Client: An arginine on one of the target's strands stands out in a site rich in positive charge. The target is a ubiquitin-like domain-containing protein from Mesangiospermae, and the binder is an antibody Fv, numbered sequentially along each chain.

Target: MKVTVVSRSGRELVKGGLELNDSASVADLQEAIYKRTKKFYPSRQRLTLPLPPGSKDRPIVLNYKKSLKDYCDGNSDNITVVFKDLGPQVSYARFFSGSTWVL

Starting design: VH: EVQLQESGPSLVKPSQTLSLTCSVTGDSISSGEWSWIRKFPGNKLEYMGYIMFDGYTYYHPSLKSRISITRDTSKNQHYLQLSSVTTEDTATYYCANEDFDYWGEGTLVTVSA VL: DIVLTQSPATLSVTPGDSVSLSCRASQSVDKELHWYQQKSHESPRLLIKYASTRESGIPSRFSGSGSGTDFTLSINSVETEDFGMYFCQQDLSYPYTFGGGTKLEIK

Folding the sequences together gives this model.
Amino acid sequence: MKVTVVSRSGRELVKGGLELNDSASVADLQEAIYKRTKKFYPSRQRLTLPLPPGSKDRPIVLNYKKSLKDYCDGNSDNITVVFKDLGPQVSYARFFSGSTWVL
Amino acid sequence: EVQLQESGPSLVKPSQTLSLTCSVTGDSISSGEWSWIRKFPGNKLEYMGYIMFDGYTYYHPSLKSRISITRDTSKNQHYLQLSSVTTEDTATYYCANEDFDYWGEGTLVTVSA
Amino acid sequence: DIVLTQSPATLSVTPGDSVSLSCRASQSVDKELHWYQQKSHESPRLLIKYASTRESGIPSRFSGSGSGTDFTLSINSVETEDFGMYFCQQDLSYPYTFGGGTKLEIK
């Protein structure tokens, strides 16, 4: 499956996107982002589903334990995710409190 | 729709802890991130830090030893504590939402003996 | 830290004039640069996000341009309500930083 990773401004964070197994988890995506950027380790990443332009809805935050396919619409083999850098990590609780979890 | 309001003492003595509350209506602090910013005399703005919906915090490196940002989701409030204040901490303090499109009215805190 | 340098420090203009305000970053901030207006005794008001996207409810006389290190806020035909401070801010990397501001004042 192909994953397009964009910043909040819409710019590609990872040029050309990422190719992952159809069974890949959000955690696998986070590791792939880290390997490609050499900077943004998993606990530094906030990944969300994109919203339509002008939407006032709160974006869905991807849960690191879930499969990427859980967030795909229908039978799509492509997904776009929005990346935000959370900055250097100083809290161990984020790693266990599900900082990449929904709810 | 979203409204933020800062509250707390306007006068704090040197070496004390500055404590402020941000009350949020029209949105839940159980989602997104919630920030503190201050404006010094002379119009200099400084980003102080944030608290995320899951309790994760980020602090400006220059404040890291003195700052604490906490929350009470049942009251839909988040809090700033800045310890060991000096006259250089005199500023107007703002809270803001994740996208910085909603700001509180600001509260002037003067640090004076 | 990414330093944002705004120029000029002060612009004195007559209503109806068109102006451009500059913000220069010490390193690339991509398009992660935003513009705020602040009038006396008010909180900052977001005008332009991501260098060029006007926030909802902002008059069309405001526009932004630029990418990387050089950014411009343009006000076409300044109105009396536009006088005040203007700040740029970057959120590409922590700590987020603000420019020193440009004061737009009546001539």

Consultant: That arginine is target R46. All structures and outcomes here are computed predictions, and none has been measured. Binder residues carry VH or VL, and the rest are the target's.

Client: The first step is VH E98Q, in CDR-H3. The glutamate forms salt bridges with R46 and K84.

Consultant: Predicted binding is far weaker, and the complex has no reliable arrangement. Glutamine keeps the shape without the charge, so the charge probably anchors the binder.

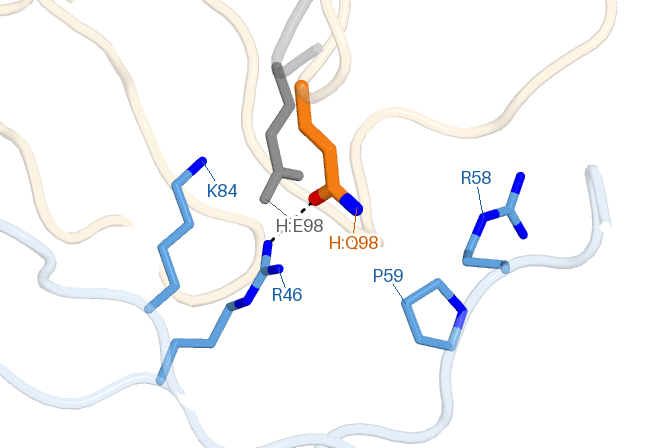
VH E98Q near target R46 and K84, with the old side chain gray, the new one orange and target residues blue. Here and below, any dashes link polar atoms that lie close in one sampled model; the text counts only contacts that most of the models share.

Client: What about VL D91S, at a CDR-L3 aspartate paired with R8?

Consultant: The score is about level, so the starting design stays. Serine makes no lasting contact, and VH D54 loses its salt bridge to R94. Both pairings seem dispensable.

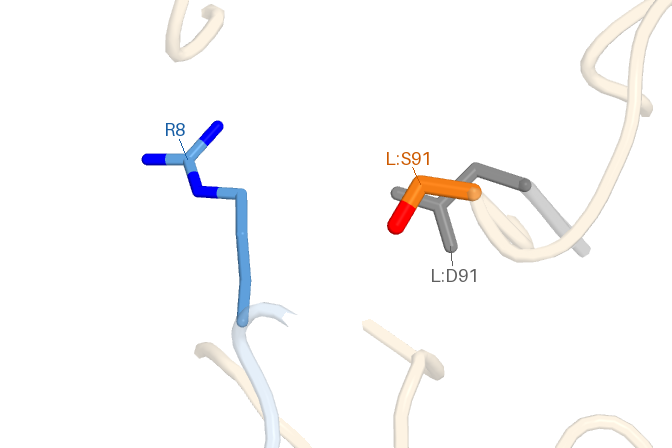
VL D91S beside target R8.

Client: Next is VH S31G+F53L+Y58W with VL E32H. VH S31 rests against R58, VH F53 grazes V61, VH Y58 brushes L86 and P88, and VL E32 hydrogen-bonds to S7 and S9.

Consultant: The calculation strongly disfavors the set and finds no dependable placement. Losing an acid beside a basic loop may hurt, but no single change can be blamed.

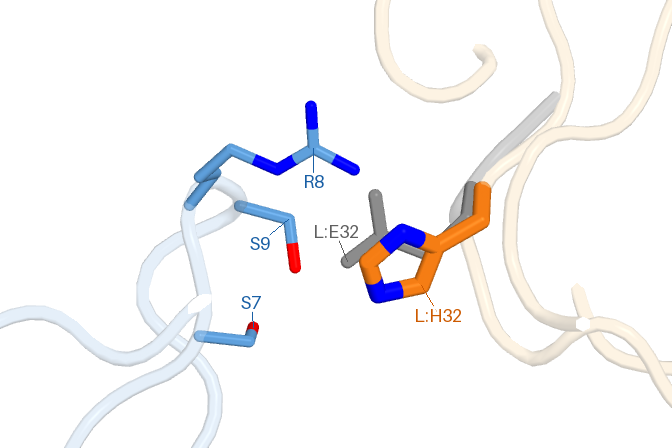
VL E32H, laid onto the earlier design's pose, near target S7, R8 and S9.

Client: And VH T57D, where the CDR-H2 threonine skims V90?

Consultant: Predicted binding is essentially unchanged, and the change is not kept. Aspartate only brushes P88, Q89 and V90, which offer no charged partner.

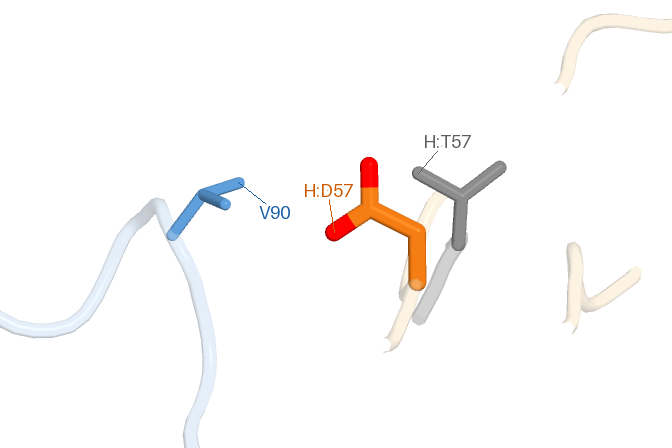
VH T57D beside target V90.

Client: VL S93D replaces a CDR-L3 serine with no consistent target contact.

Consultant: This is superior by the score and becomes the running best. The pose shifts, and VH D54 lets go of R94. The new aspartate forms a salt bridge with K39, which likely outweighs repulsion from nearby D85.

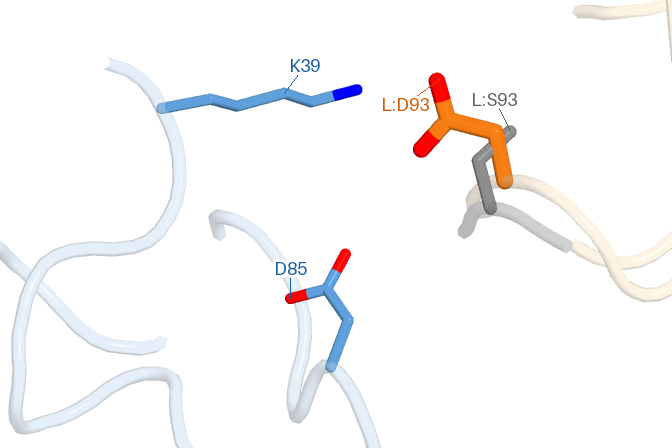
VL S93D with target K39 and D85.

Client: Then VH Y56R, in CDR-H2? The tyrosine lies against L86 and V90 and hydrogen-bonds to Q89 and the L86 backbone.

Consultant: It is predicted to boost binding greatly and is carried forward. Arginine hydrogen-bonds to the S43 backbone, while VH Y50 settles against L86, VH Y58 meets P88 and VH E98 regains K84. Its long reach to a backbone oxygen may seat the whole interface better.

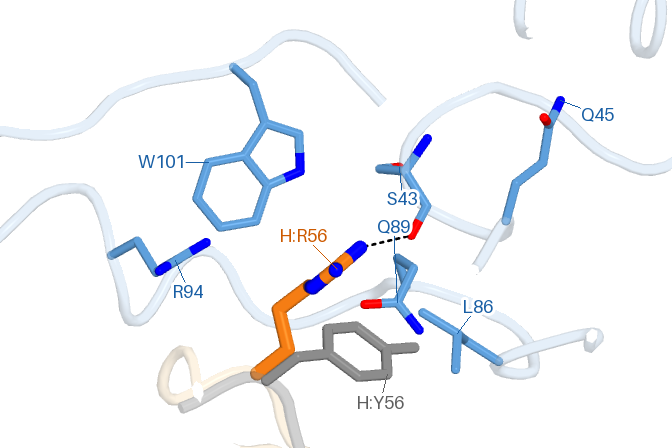
VH Y56R, with the old binder laid onto the new pose, near target S43, L86 and Q89.

Client: VL Y94T alters a CDR-L3 tyrosine that covers D85, L86 and G87 and hydrogen-bonds to the D85 backbone.

Consultant: The variant is far inferior by the score. Threonine reaches only G87. Despite new contacts elsewhere, VH E98 loses K84 and VL D93 loses a salt bridge to R44. The ring probably braces this stretch of target.

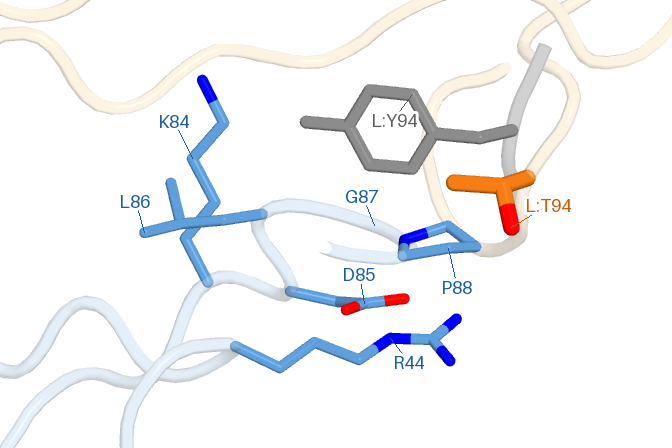
VL Y94T with target D85, L86 and G87.

Client: How does VH D54K fare? This CDR-H2 aspartate now has no steady partner.

Consultant: Predicted binding is much weaker. Lysine finds no partner either, and VH F53 leaves V61. Reversing the charge near a basic target may be costly even without contact.

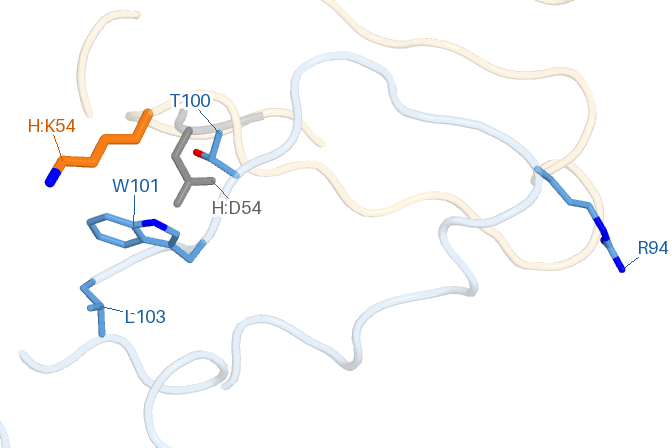
VH D54K with target R94 and W101.

Client: And VH D54R, at the same unpaired aspartate?

Consultant: It is disfavored too, though less severely. Arginine stays unengaged, and VH F53 again loses V61, although VH R56 gains backbone hydrogen bonds to L86 and G87. Charge could again be responsible.

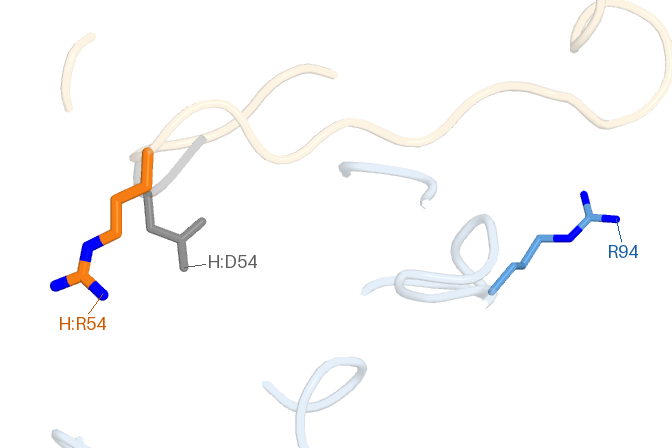
VH D54R with target R94.

Client: What if that aspartate turns neutral, with VH D54Q?

Consultant: That is predicted to diminish binding as well, and glutamine makes no lasting contact. Added positive charge therefore cannot be the whole explanation. Aspartate may attract the target from a distance or shape its own loop.

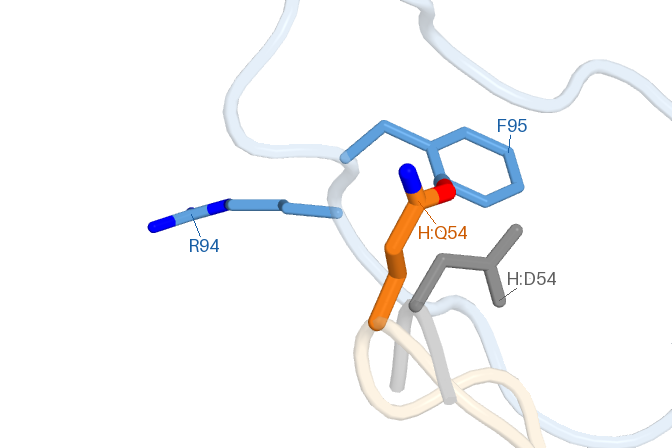
VH D54Q with target R94 and F95.

Client: VL Y96D replaces a CDR-L3 tyrosine that lightly touches R8, K84 and D85.

Consultant: The calculation disfavors it heavily. Aspartate engages nothing, although VH D99 gains a salt bridge with R8. Such light contacts hardly explain the drop; the ring may support the surrounding loops.

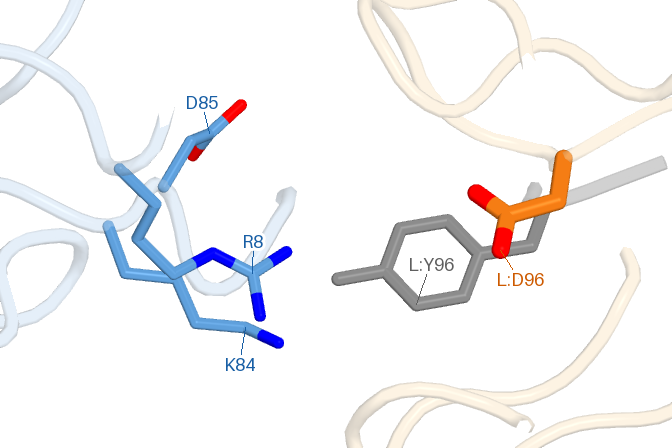
VL Y96D near target R8, K84 and D85.

Client: Now VH S30A+S31W+Y50N+M52N, across CDR-H1 and CDR-H2. VH S30 has no steady contact, and VH S31 hydrogen-bonds to R58. VH Y50 and VH M52 lean on L86, with the tyrosine also bonding to its backbone.

Consultant: Predicted binding is stronger, making this the running best. VH W31 spreads over R46, T48, R58, P59 and V61. VH N52 hydrogen-bonds to R46 and still touches L86, while VH A30 and VH N50 stay unengaged. Salt bridges from VH E98 to K84, VL D91 to R8 and VL D93 to R44 disappear. Broader packing plausibly compensates, but no change can be credited separately.

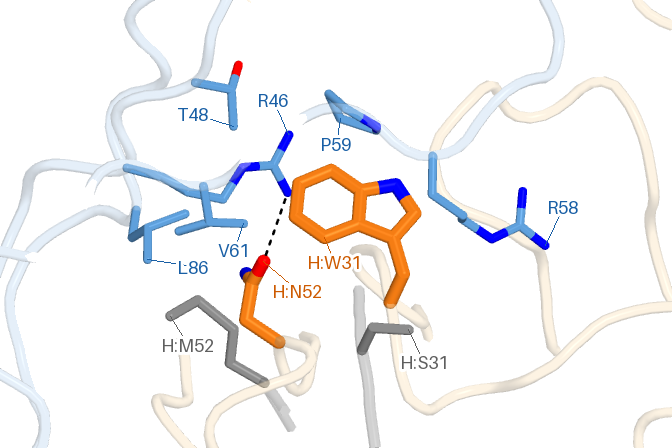
VH S31W+M52N with target R46, T48, R58, P59, V61 and L86.

Client: What does VH D54Y do here, with the aspartate still lacking a partner?

Consultant: It is inferior by the score. Tyrosine reaches L86, but VH N52 loses R46 and L86, and VH W31 loses T48. The ring may crowd its neighbors, and like the other replacements it removes a seemingly useful aspartate.

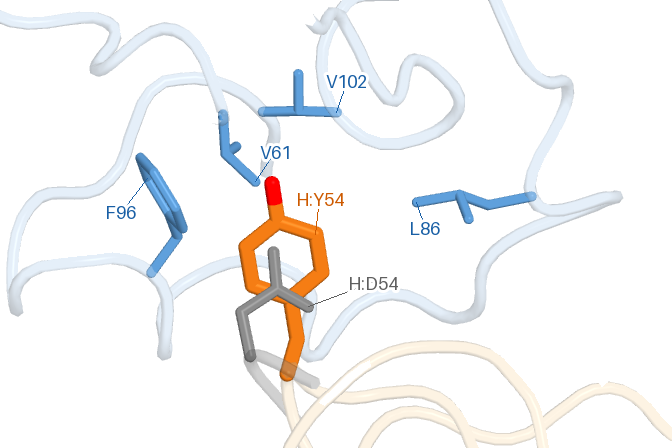
VH D54Y with target V61 and L86.

Client: And VH Y58L, where the CDR-H2 tyrosine rests on P88?

Consultant: The calculation disfavors it. Leucine touches G87 and P88, yet VH N52 loses its contacts and VH R56 loses a hydrogen bond to the Q45 backbone. A flat ring against proline may position the loop better.

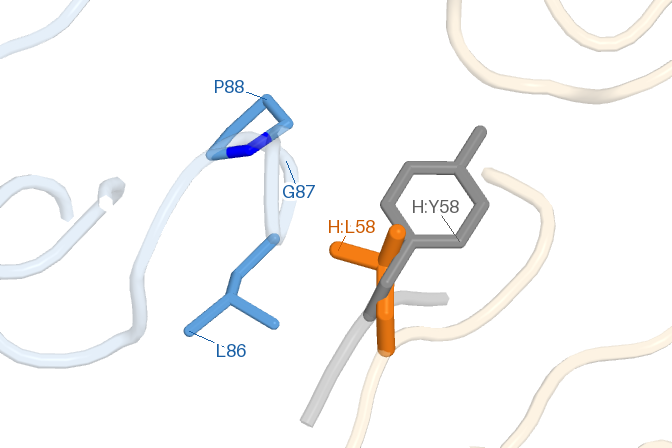
VH Y58L with target G87 and P88.

Client: Consider VH S28R+E98Q with VL D93E+Y94R. VH S28 grazes R58, VH E98 pairs with R8 and R46, VL D93 pairs with K39, and VL Y94 covers D85 through G87.

Consultant: Predicted binding is far weaker, with no trustworthy pose. VH E98Q was damaging alone earlier, and added arginines may repel this surface, but their shares cannot be separated.

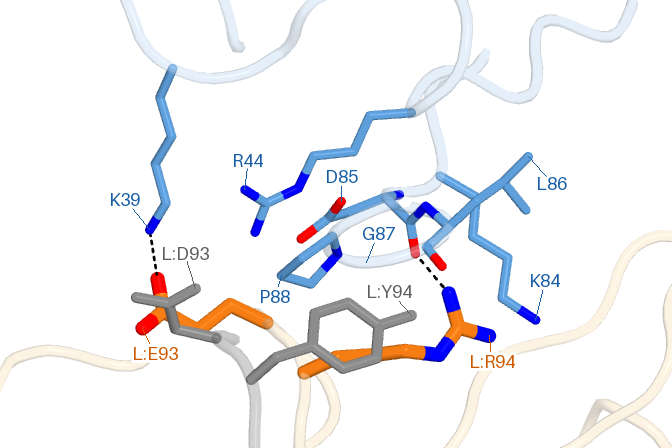
VL D93E+Y94R near target K39, D85, L86 and G87.

Client: VH R56Y restores the tyrosine. The arginine touches L86 and hydrogen-bonds to the backbones of S43 and Q45.

Consultant: Reverting is predicted to diminish binding. Tyrosine contacts S43, L86 and Q89 and bonds to the G87 backbone instead. Both directions of this swap suggest that arginine's backbone bonding around S43 is worth more.

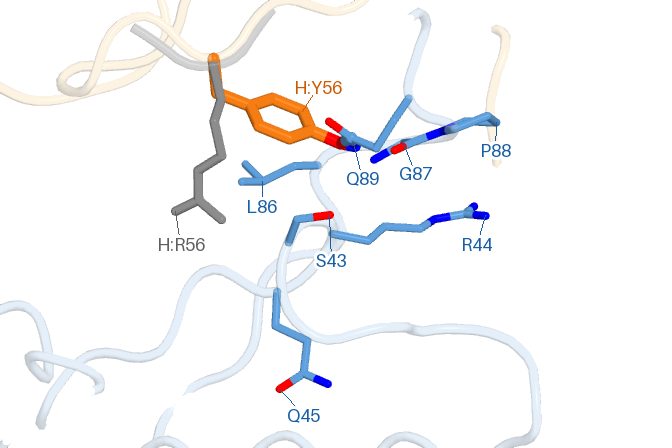
VH R56Y with target S43, Q45, L86, G87 and Q89.

Client: What of VL Y50L, at a CDR-L2 tyrosine lying against S9?

Consultant: The score hardly moves, and the running best stays. Leucine makes the same contact, so a ring seems unnecessary there.

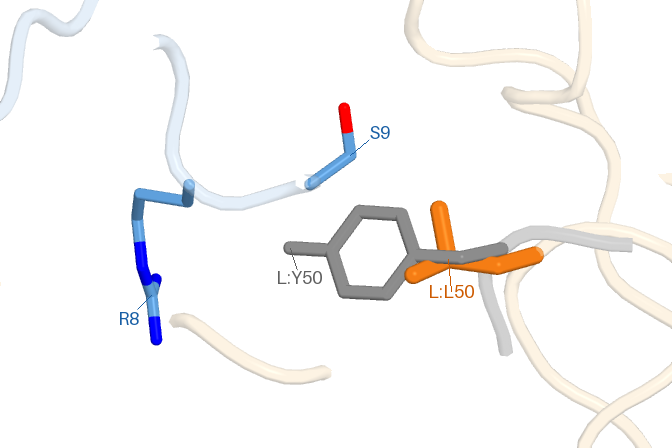
VL Y50L beside target R8 and S9.

Client: Which design is best overall?

Consultant: The one carrying VH S30A+S31W+Y50N+M52N+Y56R and VL S93D. It is far superior to the start by the score, and its interface is predicted with confidence.

Final design: VH: EVQLQESGPSLVKPSQTLSLTCSVTGDSIAWGEWSWIRKFPGNKLEYMGNINFDGRTYYHPSLKSRISITRDTSKNQHYLQLSSVTTEDTATYYCANEDFDYWGEGTLVTVSA VL: DIVLTQSPATLSVTPGDSVSLSCRASQSVDKELHWYQQKSHESPRLLIKYASTRESGIPSRFSGSGSGTDFTLSINSVETEDFGMYFCQQDLDYPYTFGGGTKLEIK

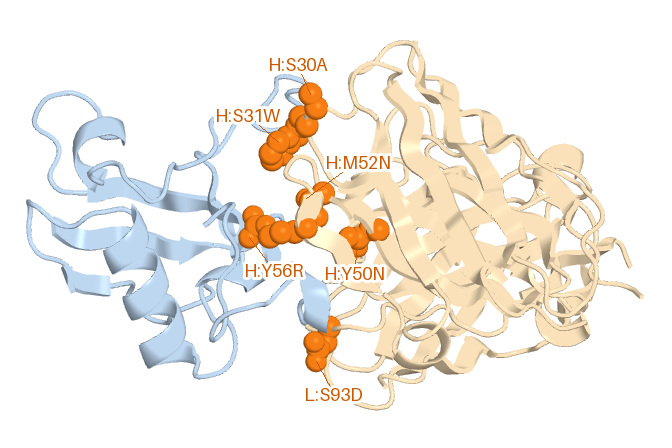
The whole final complex, with the target pale blue, the binder pale orange and side chains that differ from the start as orange spheres.

Client: So what does this target want from a binder?

Consultant: The predictions favor acids facing its basic residues, notably VH E98 at R46 and R8, and VL D93 at K39. Other pairings, not tested singly, join VH E33 to K84, VH D99 to R8, and VL D30 and VL E32 to R11.

They also favor arginine at VH 56 for the backbone of S43 and Q45, and tyrosines at VL 94 and VH 58 along D85 through P88. VH W31 over the patch around P59 and VH N52 at R46 are favored as part of a group.

The calculation argues against neutralizing VH E98, replacing VH D54, or trading away the rings at VL 94, VL 96 and VH 58. Positive charge is favored only where it finds a partner, and an added acid offers no predicted gain at VH 57, where it has none.